The target is the DUF4176 domain-containing protein of Pseudoscardovia radai.

Target sequence: MSSDEQIILPLGSIVHVKGGTEEQRLMIVARGSLTEVDGTTGYFDYAAVSCPEGLVDASQMLFFNREDVKDVVFVGFRDAREQFFAEHYDQVVSATPYPKLHVTREDSHE

Starting antibody Fv, with VH and VL each numbered sequentially: VH: QVQLVQSGAEVKKPGASVKVSCKASGYTLLLYNLSWVRQAPGQGLEWMGVILLNGKTKYAQKLQGRVTMTTDTSTSTAYMELRSLRSDDTAVYYCARGWFFALDVWGQGTTVTVSS VL: DIQMTQSPSSLSASVGDRVTITCRASEDISILLSWYQQKPGKAPKLLIYAADVLQTGVPSRFSGSGSGTDFTLTISSLQPEDFATYYCQQAYSPTTFGQGTKLEIK

Every structure and binding effect here is a computer prediction rather than a measurement.

Is the VL I31F variant predicted to be a weaker or stronger partner for the target? Weaker, it appears. In CDR-L1, isoleucine lies against the target's helical Q91 and A95. Phenylalanine also reaches V92, so the contacts alone do not explain the decline. The starting design remains the running best.

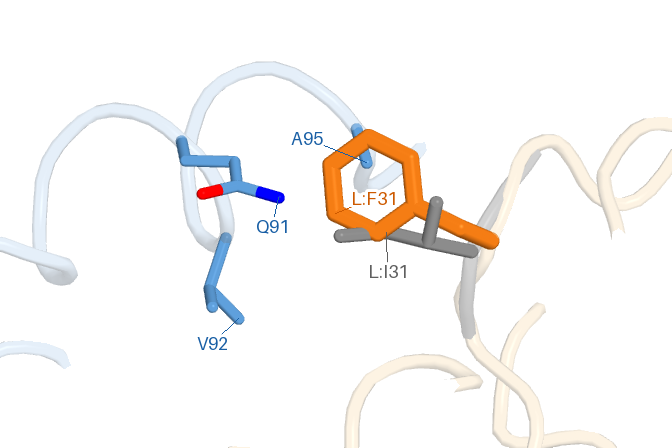
VL I31F beside target Q91, V92 and A95, with the old side chain gray, the new one orange and the target blue. These views use one predicted model apiece and draw its polar contacts as dashes; some don't hold up in repeat predictions, and the text doesn't count them.

Does VH L52F affect predicted binding? It seems to: binding improves, and this becomes the running best. In CDR-H2, leucine touches target L34 and T35, while phenylalanine extends to E36 and T41. Broader coverage of these strand residues probably outweighs the loss of a backbone hydrogen bond between VH L53 and target L34, and of VL S93's contacts with target Y98.

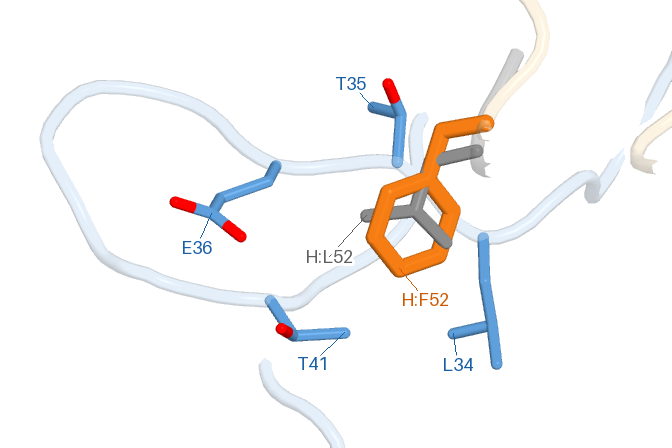
VH L52F with target L34, T35, E36 and T41.

Are VL A91V and Y92F expected to increase affinity? No; a decrease is expected, and both are dropped. In CDR-L3, either residue at 91 only grazes target Y98, and either ring at 92 rests on target P97. The missing hydroxyl or the bulkier valine could be responsible.

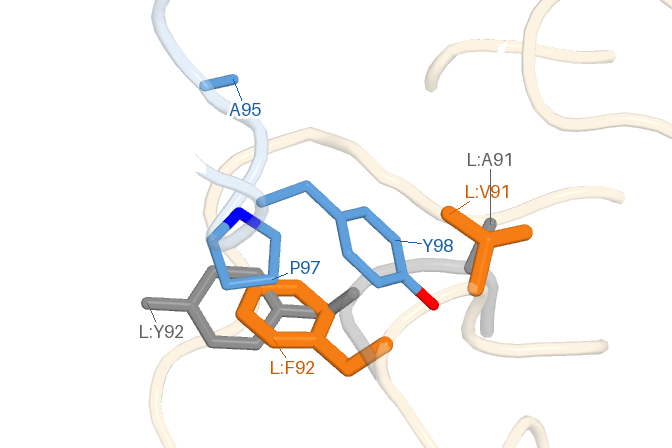
VL A91V and Y92F near target A95, P97 and Y98.

Which direction does predicted affinity move with VH L31K, VH F52M and VL Y49F? Downward, so none is kept. Lysine in CDR-H1 retains target V29 but loses L55, and methionine gives up target E36 and T41. The framework phenylalanine finds new contacts with target F84 and V92, apparently too little to compensate.

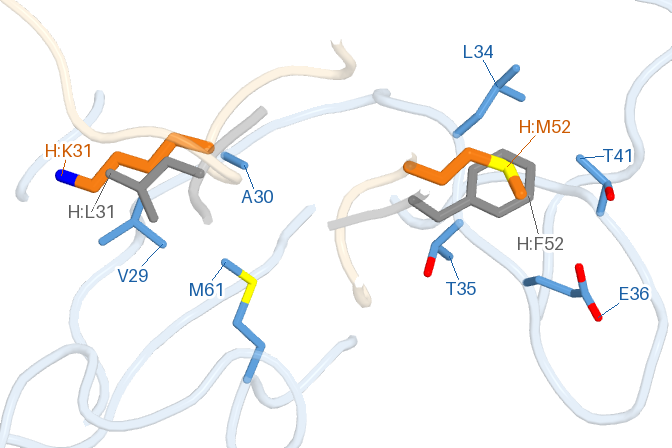
VH L31K and F52M among target V29, L34, T35, E36 and T41.

Would VL L32N and A91M leave the antibody binding any differently from the running best? Yes, more weakly by prediction, and both are discarded. VL L32 covers target A95 and T96; asparagine instead hydrogen-bonds to the A95 backbone and touches T96 and P97. That bond may not repay the cost of burying a polar group, though methionine, still only skimming target Y98, could also contribute.

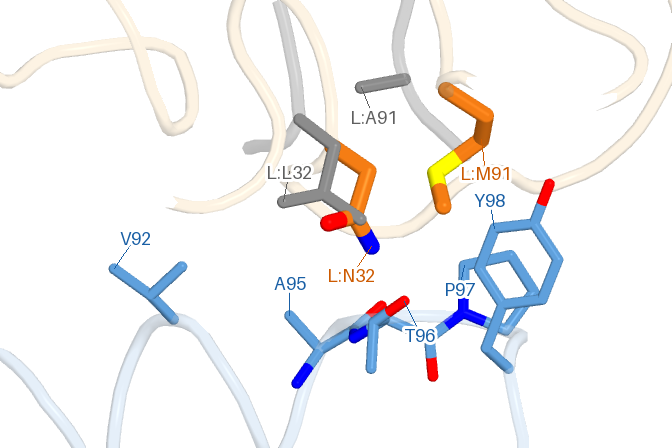
VL L32N and A91M near target A95, T96, P97 and Y98.

Is the VL Y92R variant a weaker or stronger partner? Much weaker, the prediction says, so tyrosine stays. Both side chains contact P97 in a target loop. Aromatic rings stack well against proline, and a flexible, charged arginine is probably a poor substitute.

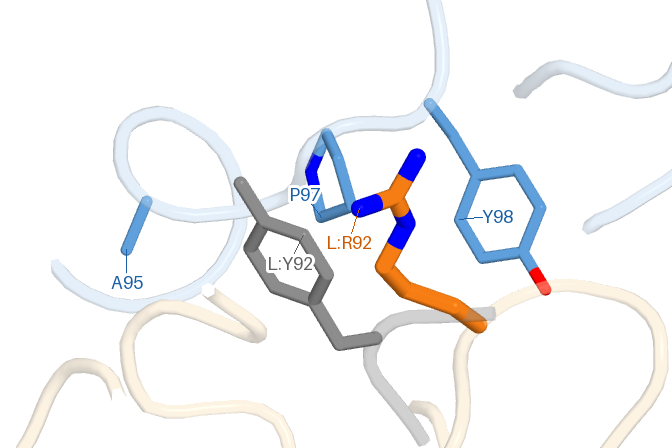
VL Y92R beside target A95, P97 and Y98.

Do VH L31R and VL Y49H affect predicted binding? They don't appear to, and the running best stands. Arginine loses leucine's contact with target L55 but stays against V29 and hydrogen-bonds to its backbone, possibly an even trade. Neither tyrosine nor histidine at VL 49 engages the target consistently.

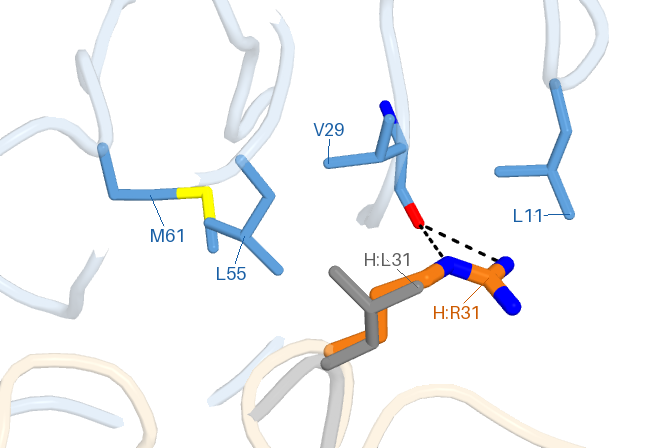
VH L31R with target L11, V29, L55 and M61.

Are VH N33Q, VL L32I and VL A50Y expected to increase affinity? No; a large decrease is expected, and all are dropped. Glutamine touches target L34 but lacks asparagine's hydrogen bond to its backbone. Isoleucine loses target T96, while tyrosine fills space beside target V92 that alanine hardly reaches. Lost interactions or crowding could explain the fall, but no mutation can be singled out.

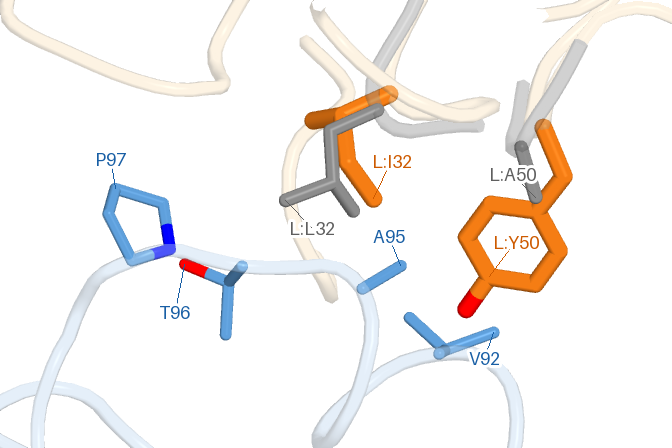
VL L32I and A50Y near target V92, A95, T96 and P97.

Which way does computed affinity move with VH F52D and K58N? Downward, so neither is kept. Aspartate hydrogen-bonds to target T35 and the E36 backbone but gives up the ring's packing against L34, E36 and T41. VH N54 also loses its bond to that backbone. Position 58 stays peripheral, though removing a positive charge and adding a negative one near target E36 may be unfavorable.

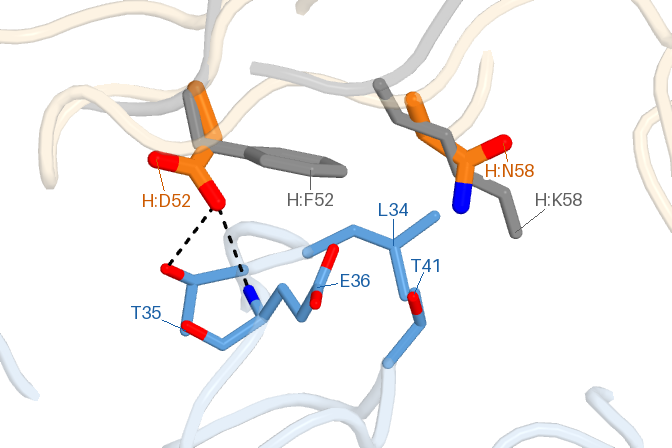
VH F52D and K58N with target L34, T35, E36 and T41.

Would VH L31F and L34T leave the antibody binding any differently? No, essentially no differently in the prediction, and the running best is unchanged. Phenylalanine adds target V49 and M61 to leucine's V29 and L55, while VH 34 has no lasting target contact in either form. The extra packing may be worth little, or threonine may offset it.

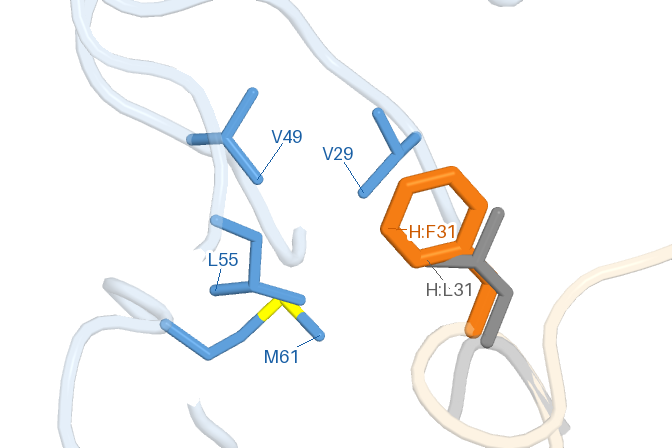
VH L31F among target V29, V49, L55 and M61.

Is the variant pairing VH L31F with VL S93G a weaker or stronger partner? Stronger, by prediction, and both mutations join the running best. Phenylalanine covers the same hydrophobic patch as in the previous round, and glycine, like serine, only brushes target Y98. The ring plausibly helps, but the differing outcomes suggest that its companion mutation matters.

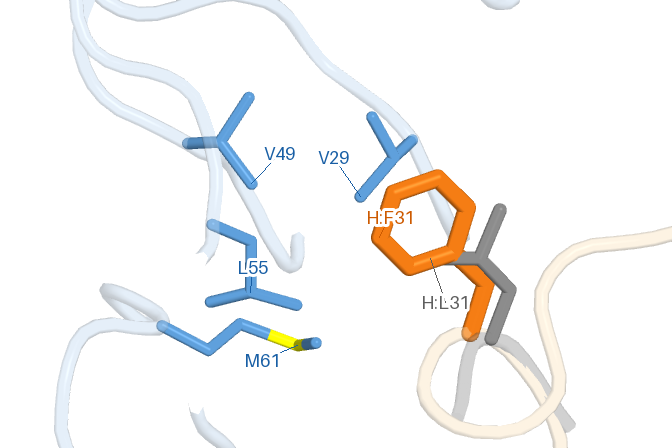
VH L31F against target V29, V49, L55 and M61.

Do VH L30A, VL V53I and VL T95P affect predicted binding? They seem to: binding improves, and all are carried forward. Alanine largely withdraws from leucine's contacts with target L55, D57 and A58. Isoleucine keeps valine's contact with target F84, and VL 95 makes no steady contact before or after. VL I31 gains contact with target A95, but the contacts explain little; proline might help by stiffening CDR-L3.

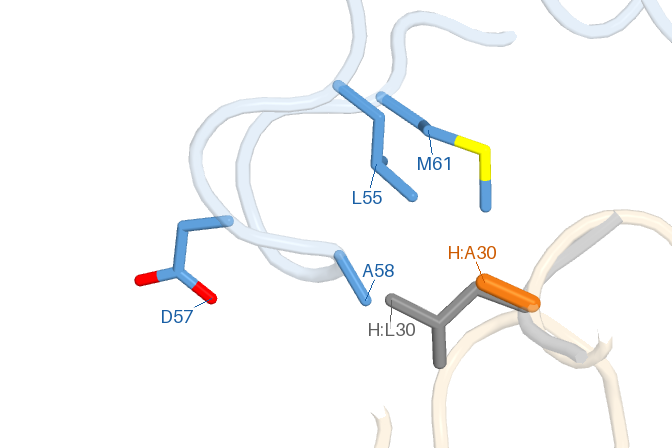
VH L30A near target L55, D57, A58 and M61.

Is VL G93A expected to increase affinity? No; essentially no change is expected, so glycine stays. Both residues scarcely reach target Y98, and the tolerated methyl group suggests that glycine's flexibility is not essential.

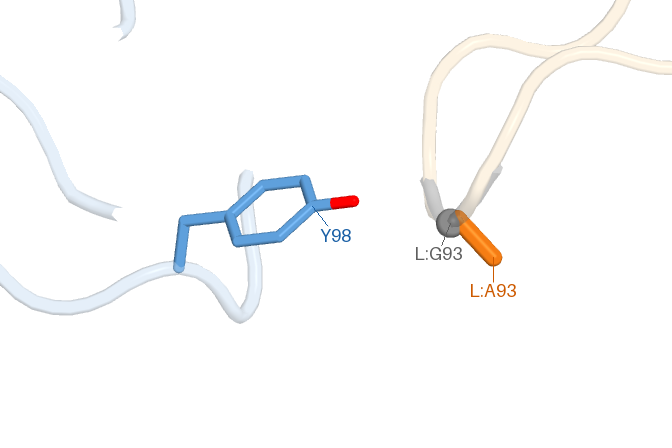
VL G93A beside target Y98.

Which direction does predicted affinity move with VH F52W and VL L32K? Sharply downward, and both are discarded. Tryptophan adds target T41 to phenylalanine's current contacts. Lysine keeps target A95 and T96 and hydrogen-bonds to the V92 backbone. In CDR-H3, however, VH F100 loses target F85, Y89 and V92 while VH W99 gains contacts. Added bulk or charge may be disrupting this loop's hydrophobic fit against the helical surface.

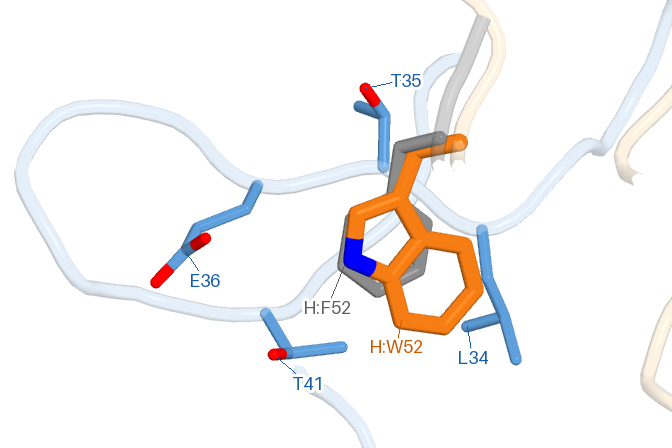
VH F52W with target L34, T35, E36 and T41.

Would VL S30M and I53L leave the antibody binding any differently? No, predicted binding is about the same, and neither is adopted. Methionine touches target A95 just as serine does, and leucine keeps target F84 while adding H88. Both positions seem tolerant of these swaps.

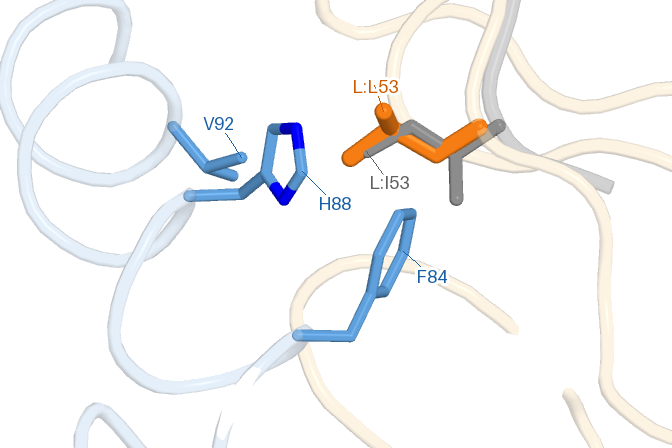
VL I53L near target F84, H88 and V92.

The best design overall carries VH L30A, L31F and L52F with VL V53I, S93G and T95P. It has a confidently modelled interface and is predicted to bind far better than the starting antibody.

Final sequence: VH: QVQLVQSGAEVKKPGASVKVSCKASGYTLAFYNLSWVRQAPGQGLEWMGVIFLNGKTKYAQKLQGRVTMTTDTSTSTAYMELRSLRSDDTAVYYCARGWFFALDVWGQGTTVTVSS VL: DIQMTQSPSSLSASVGDRVTITCRASEDISILLSWYQQKPGKAPKLLIYAADILQTGVPSRFSGSGSGTDFTLTISSLQPEDFATYYCQQAYGPPTFGQGTKLEIK

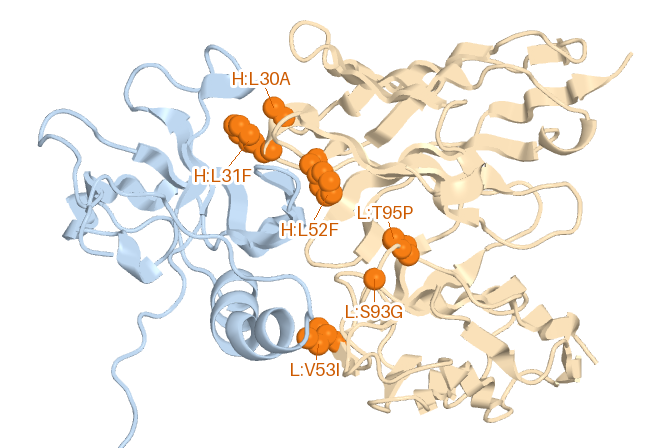
The final complex, with the target pale blue, the binder pale orange and the mutated side chains as orange spheres.

For this target, the predictions favor aromatic and hydrophobic packing, supported by hydrogen bonds from VH N33 and N54 to the strand spanning target L34 to E36. Phenylalanine at VH 52, along that strand, is the only improvement shown in isolation. Phenylalanine at VH 31 appears to suit the patch of target V29, V49, L55 and M61.

On the target's helical surface and adjoining loop, the predictions favor keeping VH W99, F100 and F101, the aliphatic VL I31 and L32, and VL Y92 against target P97. They argue against phenylalanine at VL 31 and especially arginine at VL 92. Less certainly, because the mutations come in groups, they disfavor replacing VH N33, VH F52 or VL L32. Extra contacts or hydrogen bonds alone do not ensure better predicted binding, particularly when existing packing is lost.